# A helical minibinder against the MGS-like domain of carbamoyl phosphate synthase

The binder covers a strand, a short loop and an adjoining helix on the MGS-like domain of the *Fusobacterium nucleatum* carbamoyl phosphate synthase large chain. This surface is largely hydrophobic, with polar and charged groups around it. The 87-residue binder meets it with its first two helices.

Target: IKIKDYGRVLFTIDDKNKEAALNLAKGFSDVGFSILTTEGTGIYFEEYGLKVKKVGKIDNSDYSVLDAIQNGDVDIVINTTTKGKSSEKDGFRIRRKATEYGVICFTSLDTANALLRVIESMSFRVQTL

Starting design: SEELIFEMIQILDEIVEVLPEPPEEVREDLLEIAETLAGINSKEALKELKKEAKEAKKIVEKEGEKAVKKALKKFKKKVKKTKKKLN

Co-folded model of the target and the binder:
């Protein structure tokens, strides 16, 4: 039985959080989410065997993270940044766009893991009905 | 009803964001809240709990990171009490 209502989650993760984010992404994939990523995050995830769809950088691509949010191509965004890096500015733009278009956006892997726990519980309940 | 739960977890993310690194107690409370919310089927109860989550966020916005642990612990107790009441 396919879980139709689980959709697409976009990961854009700073380097120090990529290992923890990989485990989380595998969890989302296991419950039926399609995984979208920025390039660096996607290269890391693919190295460990996770199938992803990569989107481009905000200011240097035909189809970026901001486009994915604006076009309704993602349902959940998980974005972690390192303070004082250029990724912090991109993170602000991503979160602002997500809020504007009503897309759920997490900045902490801990709360994203809590969300996954809920989804796993609901997936079990749906399968047994 | 799952939308209400997801929205509450997003509010919790906004609360936790004020911490540079969430301590273990905060992480444990987040997971416990999420697991308890997943077991609540009443839309009316979830709407009431969402209002409580928004109030917790307002307190953290006013008082800063020092209020996070207390606000989450209080919200956790409310969620657990609500679930027990529905059993």
């Amino acid at each position: 039985i396919k879980i139709k209502d689980y959709g697409r989650v976009l990961f854009t993760i700073d380097d120090k959080n990529k290992e923890a984010a990989l485990n989380l992404a595998k969890g989302f994939s296991d419950v039926g989410f399609s995984i979208l990523t920025t390039e660096g995050t996607g290269i890391y995830f693919e190295e460990y065997g996770l199938k992803v769809k990569k989107v481009g950088k905000i200011d240097n691509s035909d189809y970026s993270v901001l486009d994915a949010i604006q076009n309704g191509d993602v349902d959940i965004v998980i974005n972690t940044t390192t303070k004082g890096k250029s990724s912090e500015k991109d993170g602000f733009r991503i979160r602002r766009k997500a809020t504007e278009y009503g897309v759920i956006c997490f900045t902490s892997l801990d709360t994203a893991n809590a969300l996954l726990r809920v989804i796993e519980s609901m997936s079990f309940r749906v399968q047994t009905l | 009803s799952e939308e209400l739960i997801f929205e509450m977890i997003q509010i919790l993310d906004e609360i936790v964001e004020v911490l540079p690194e969430p301590p273990e107690e905060v992480r444990e409370d987040l997971l416990e809240i999420a697991e308890t919310l997943a077991g609540i089927n009443s839309k009316e109860a979830l709407k009431e709990l969402k209002k409580e989550a928004k109030e917790a966020k307002k307190i953290v916005e006013k008082e800063g990171e020092k209020a996070v642990k207390k606000a989450l612990k209080k919200f956790k107790k409310k969620v657990k009490k609500t679930k027990k009441k529905l059993n």

All structures and outcomes are computed predictions, not laboratory measurements. Each mutant is compared with the template, the best design up to that point. Changes always name binder residues.

## The first helix and the hydrophobic face

Ile9Leu alters a first-helix residue that rests against target Phe106, Leu115 and Val118. Predicted affinity rises, and the mutant becomes the template. Leucine keeps Phe106 and Leu115 but trades Val118 for Ala114. Branching farther from the backbone may suit both this hollow and the binder's helix.

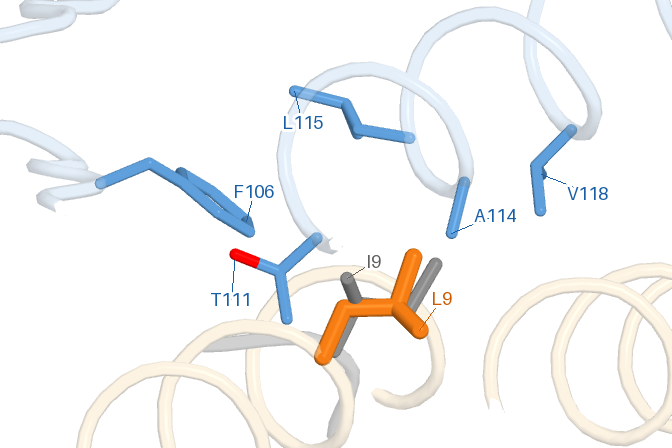
Ile9Leu beside target Phe106, Ala114, Leu115 and Val118, with the old side chain gray, the new one orange and target residues blue. Here and below, any dashes link polar atoms that lie close in one sampled model; the text counts only contacts that most of the models share.

Leu9Trp/Pro20Gly/Glu35Tyr changes that leucine, a loop proline without steady target contact, and a second-helix glutamate that forms a salt bridge with target Arg117. Predicted affinity falls steeply, and the complex cannot be placed reliably. Tryptophan may be too bulky and tyrosine cannot supply the charge, but the effects are inseparable.

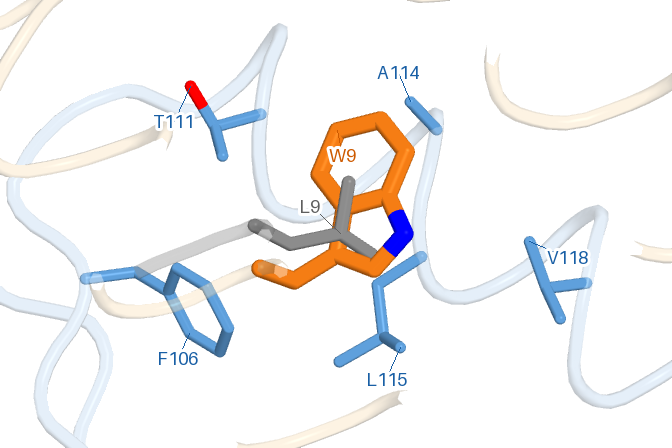
Leu9Trp with target Phe106, Ala114 and Leu115.

Glu2Leu/Leu9Ile restores isoleucine at position 9 and replaces a first-helix glutamate that touches target Lys2 and Met122 and hydrogen-bonds to the Lys2 backbone. The result is a fall in predicted affinity. Leu2 keeps both neighbors without the hydrogen bond, while Ile9 touches Thr111 instead of Ala114. Either change could be responsible.

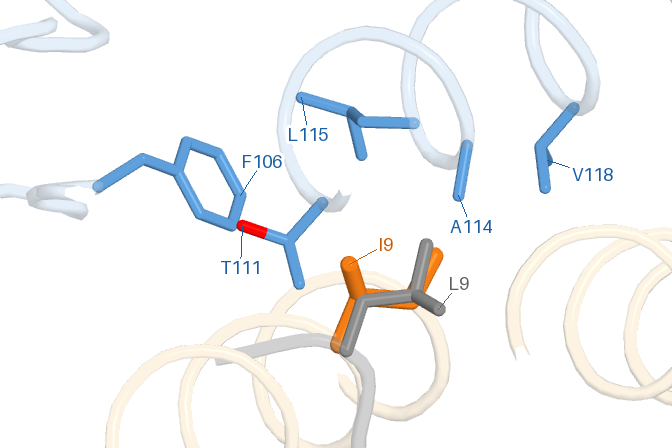
Leu9Ile with target Phe106, Thr111, Ala114 and Leu115.

Leu12Ser shrinks a first-helix residue that only grazes target Thr111. Predicted affinity falls. Serine grazes it too, so direct contact does not explain the result. Elsewhere, binder Gln10 gains target Phe106, Glu35 stops packing against Arg117, and Ala38 loses a backbone hydrogen bond to Arg125. Leucine may help support the binder's helices.

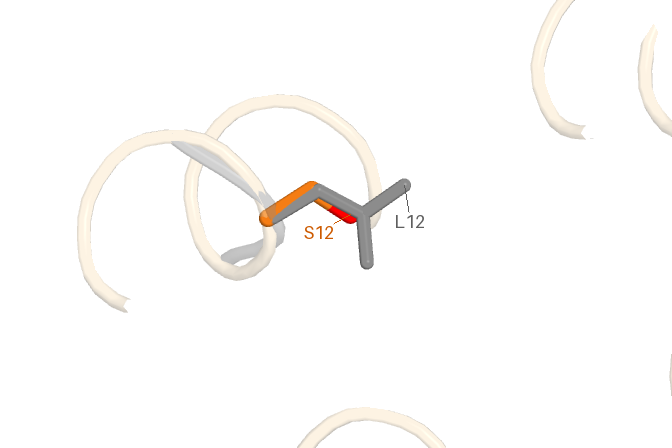
Leu12Ser, with no target residue near enough to be drawn.

## The target loop and the rim

Asp13Glu/Leu31Phe enlarges a residue on each helix. Binder Asp13 lies against target Phe106 and Thr111, hydrogen-bonding to the backbone of Thr107 and Ser108 and to the side chains of Thr107 and Thr111; binder Leu31 touches Ala114. Predicted affinity falls sharply, leaving no dependable pose. Glutamate's extra carbon could displace the carboxylate from this network, although phenylalanine may also crowd the interface.

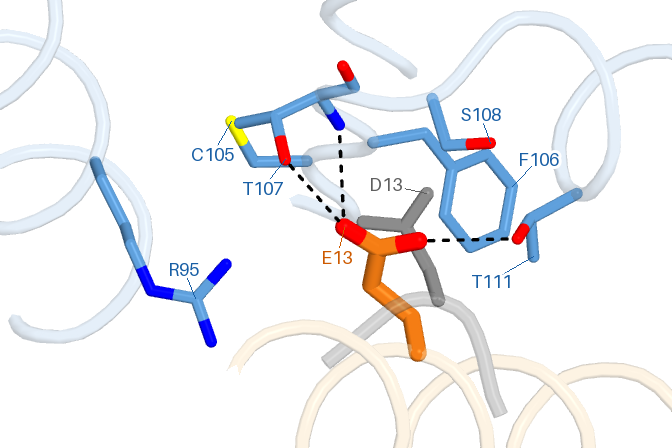
Asp13Glu with target Phe106, Thr107, Ser108 and Thr111.

Glu21Asp shortens an acidic loop residue with no lasting target contact. Predicted affinity is essentially unchanged, and the template stays. Aspartate makes no steady contact either, consistent with a position outside the interface.

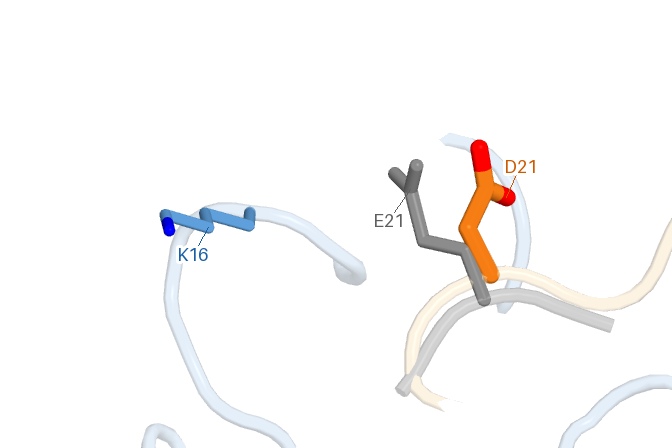
Glu21Asp near target Lys16.

Glu2Leu, now alone, replaces the glutamate beside target Lys2 and Met122. Predicted affinity holds level, and the change is not kept. Leucine retains only Met122, so the Lys2 contacts appear dispensable. This points to Leu9Ile as the cause of the earlier double mutant's decline.

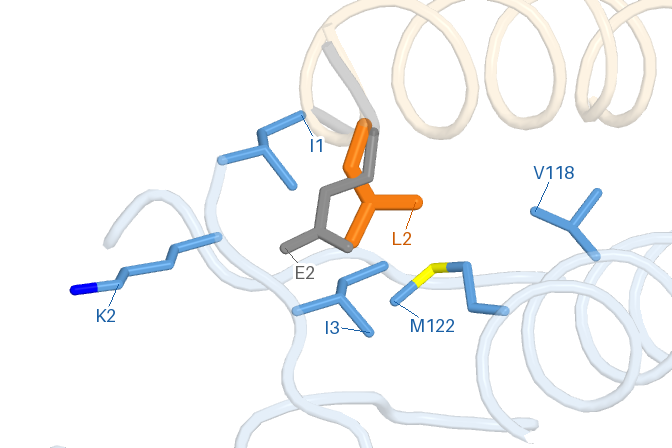
Glu2Leu with target Lys2, Val118 and Met122.

## The start of the first helix and the binder loop

Phe6Tyr/Pro22Val changes a first-helix ring lying against target Ile104, Leu115 and Ile119, and a loop proline that brushes Asp110. Predicted affinity rises, and both changes enter the template. Tyr6 keeps Leu115 and Ile119, though not Ile104, while Val22 packs against Asp110. The closer loop contact or the added hydroxyl could help; neither is tested alone.

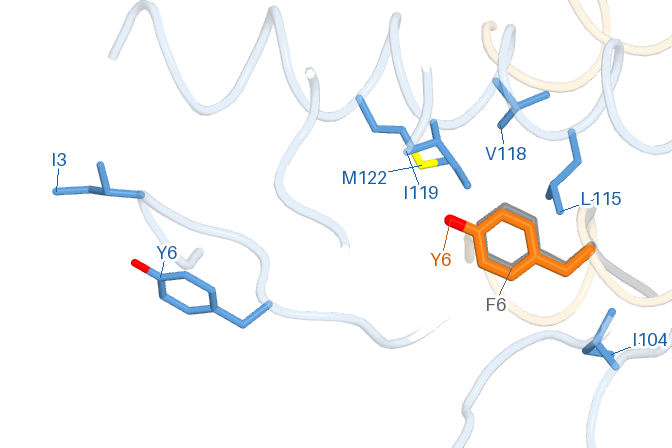
Phe6Tyr with target Ile104, Leu115 and Ile119.

Glu2Ala truncates the glutamate, which in this template touches only target Met122. There is no appreciable shift in predicted affinity, and Glu2 stays. Alanine still reaches Met122, suggesting that neither charge nor length matters much here.

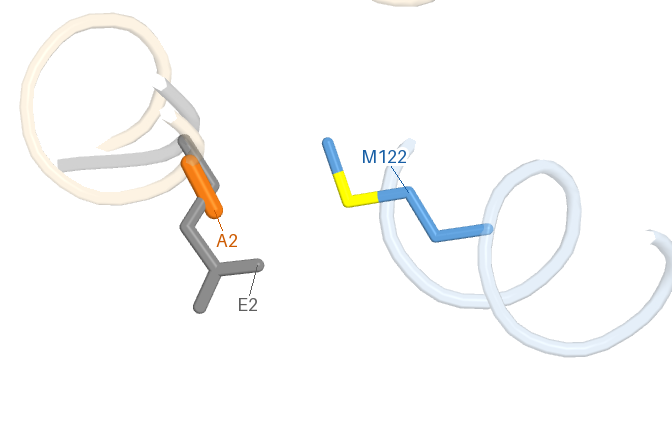
Glu2Ala beside target Met122.

Ile5Val removes a carbon from a first-helix residue resting on target Val118. Predicted affinity stays about the same, so the template keeps isoleucine. Valine preserves the contact, and binder Tyr6 gains target Ile104. The smaller hydrophobic group seems sufficient.

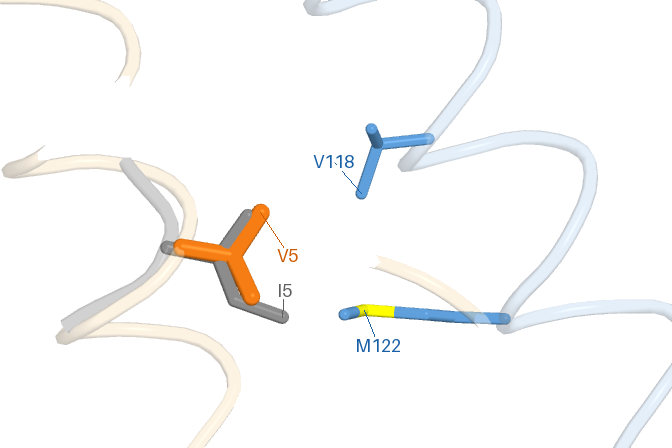
Ile5Val with target Val118 and Met122.

## Both helices along the target's helix and loop

Val22His/Leu30Gln/Ala34Leu changes the loop valine against target Asp110 and two second-helix residues: Leu30, against Asp110 and Thr111, and Ala34, against Ala114. Predicted affinity falls a long way. His22 hydrogen-bonds to Ser108 and Asp110, Gln30 hydrogen-bonds to Thr111, and Leu34 reaches Ala114, Leu115 and Val118. However, the binder shifts, and its first helix loses contacts with Val118, Ile119 and Met122. Bulk at position 34 may pry the surfaces apart, and the new polar bonds may not repay lost packing.

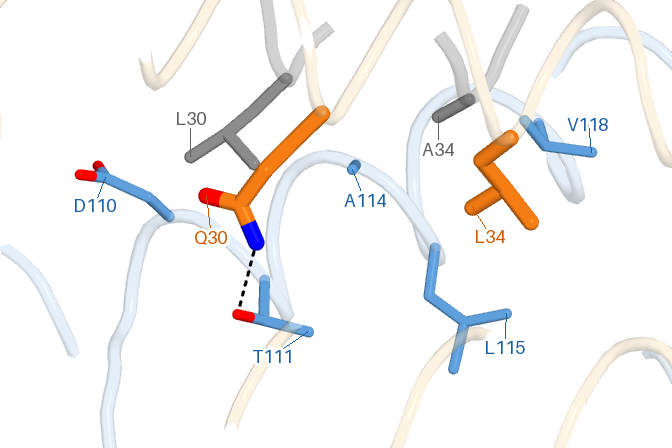
Ala34Leu and Leu30Gln with target Asp110, Thr111, Ala114, Leu115 and Val118.

Asp13Gln/Pro20Gly/Arg27Ser replaces the aspartate bonded to the target loop, the noncontacting proline, and a second-helix arginine that forms a salt bridge with target Asp110. A large fall in predicted affinity follows, with no trustworthy pose. Glutamine is longer than aspartate and neutral, serine cannot make the salt bridge, and glycine may loosen the binder's loop. Any of these could contribute.

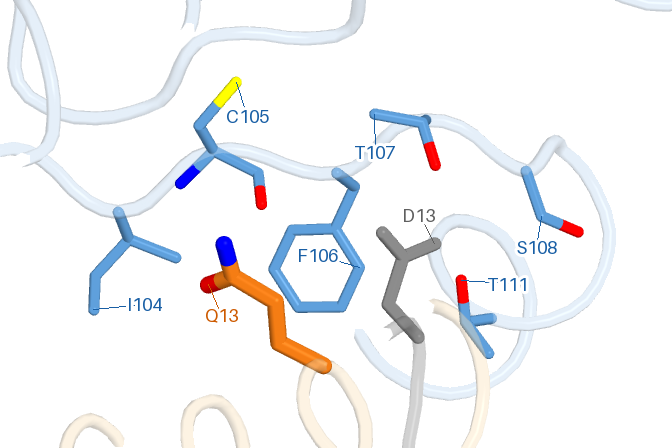
Asp13Gln, laid onto the template's pose, with target Phe106, Thr107, Ser108 and Thr111.

Tyr6Trp/Leu30Ile/Ala34Gln alters the ring against target Leu115 and Ile119, the leucine against Asp110 and Thr111, and the alanine against Ala114. Predicted affinity falls markedly. Trp6 trades Ile119 for Val118, Ile30 keeps leucine's partners, and Gln34 adds Val118. Binder Gln10, Glu35 and Ala38 lose packing against target Ile104, Arg117 and Val118, respectively. Larger side chains at positions 6 and 34 plausibly hold the helices away.

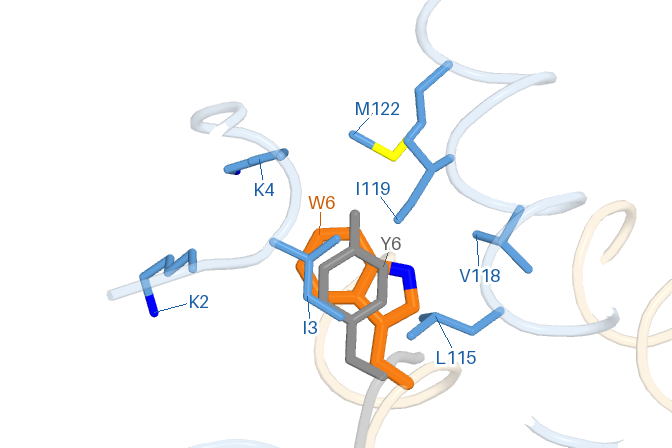
Tyr6Trp with target Leu115, Val118 and Ile119.

Glu7Val/Leu12Arg/Asp13Pro changes first-helix residues that skim target Ile104 and Thr111, respectively, together with the loop-binding aspartate. Predicted affinity falls heavily, and the binder's placement becomes uncertain. Proline cannot reproduce aspartate's hydrogen bonds and tends to break helices, making it a likely but unisolated cause.

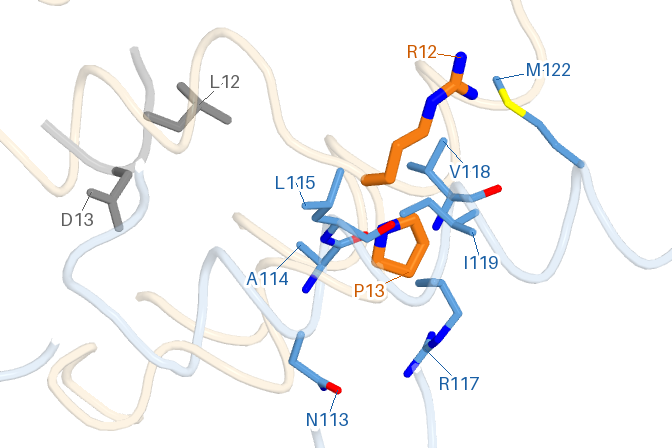
Asp13Pro and Leu12Arg, laid onto the template's pose, with target Ala114, Leu115, Arg117 and Val118.

## The strand and the neighboring hollow

Gln10Met/Glu35Asp/Glu44Lys changes a first-helix glutamine that touches target Ile104 and hydrogen-bonds to the Cys105 backbone, the glutamate paired with Arg117, and a third-helix residue without steady target contact. Predicted affinity rises, and this mutant becomes the template. Met10 gives up the hydrogen bond but packs against Ile104 and Phe106; Asp35 keeps the salt bridge, and Lys44 remains off the interface. Binder Tyr6 regains target Ile104, while Glu17 loses its salt bridge to Arg95. Better hydrophobic coverage of the strand is a plausible reason, though no change can be credited alone.

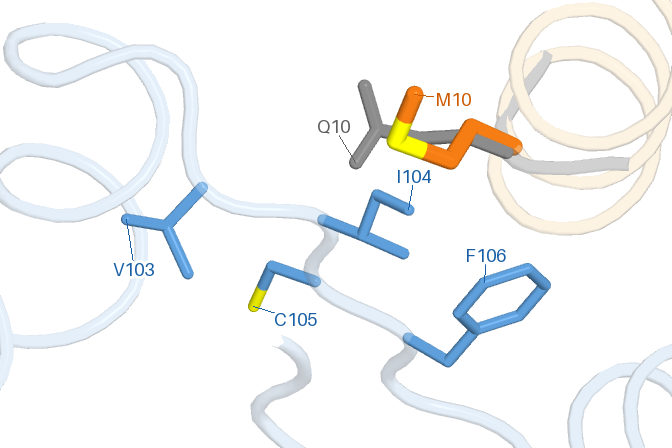
Gln10Met with target Ile104, Cys105 and Phe106.

Leu9Ile, by itself, replaces the leucine against target Phe106, Ala114 and Leu115. Predicted affinity falls. Isoleucine keeps those neighbors and adds Thr111 and Val118, but binder Ala38 loses its backbone hydrogen bond to Arg125. As in the earlier comparisons, shape seems to matter more than how many residues are touched.

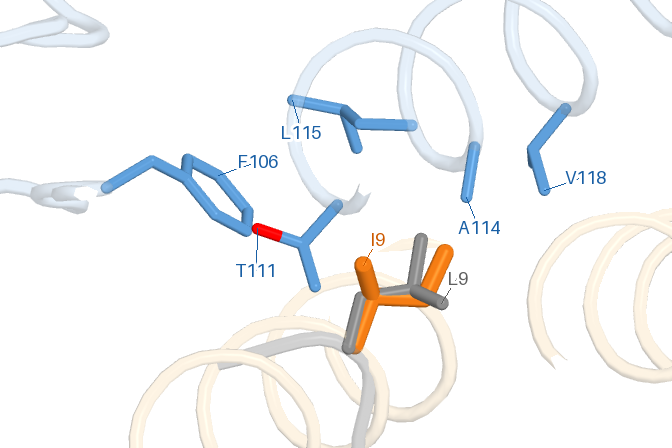
Leu9Ile with target Phe106, Thr111, Ala114, Leu115 and Val118.

## The whole interface

The best design carries Phe6Tyr/Ile9Leu/Gln10Met/Pro22Val/Glu35Asp/Glu44Lys. Its predicted affinity is far above that of the starting design, and its interface is modelled with confidence.

Final design: SEELIYEMLMILDEIVEVLPEVPEEVREDLLEIADTLAGINSKKALKELKKEAKEAKKIVEKEGEKAVKKALKKFKKKVKKTKKKLN

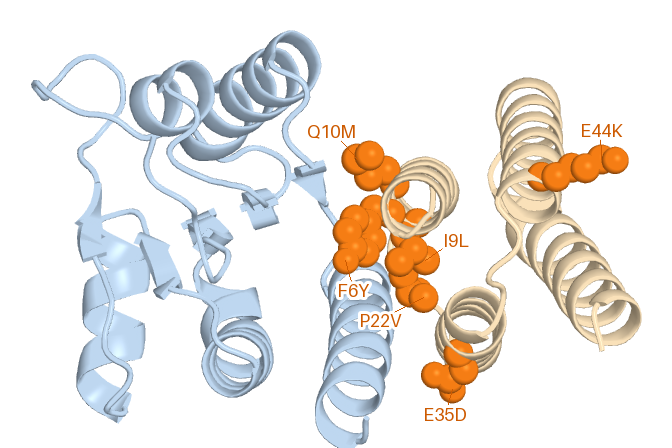
The final complex, with the target pale blue, the binder pale orange and side chains that differ from the start as orange spheres.

The predictions favor hydrophobic coverage of target Ile104, Phe106, Ala114, Leu115 and Ile119 by binder Tyr6, Leu9 and Met10. Leucine over isoleucine at position 9 is the best-supported preference. They also favor keeping Asp13 bonded to target Thr107, Ser108 and Thr111, although every replacement came with other changes.

Along the loop and second helix, the favored design sets binder Val22 and Leu30 against target Asp110 and a small Ala34 against Ala114. Binder Arg27 pairs with target Asp110, and an acid at position 35 with Arg117. Leu12 is worth keeping despite its slight contact, whereas positions 2, 5 and 21 tolerate the changes tried.

The predictions argue against serine at position 12 and, on the evidence of combined changes only, against replacing Asp13, enlarging Ala34, removing the charge at position 27 or 35, or placing tryptophan at position 6 or 9.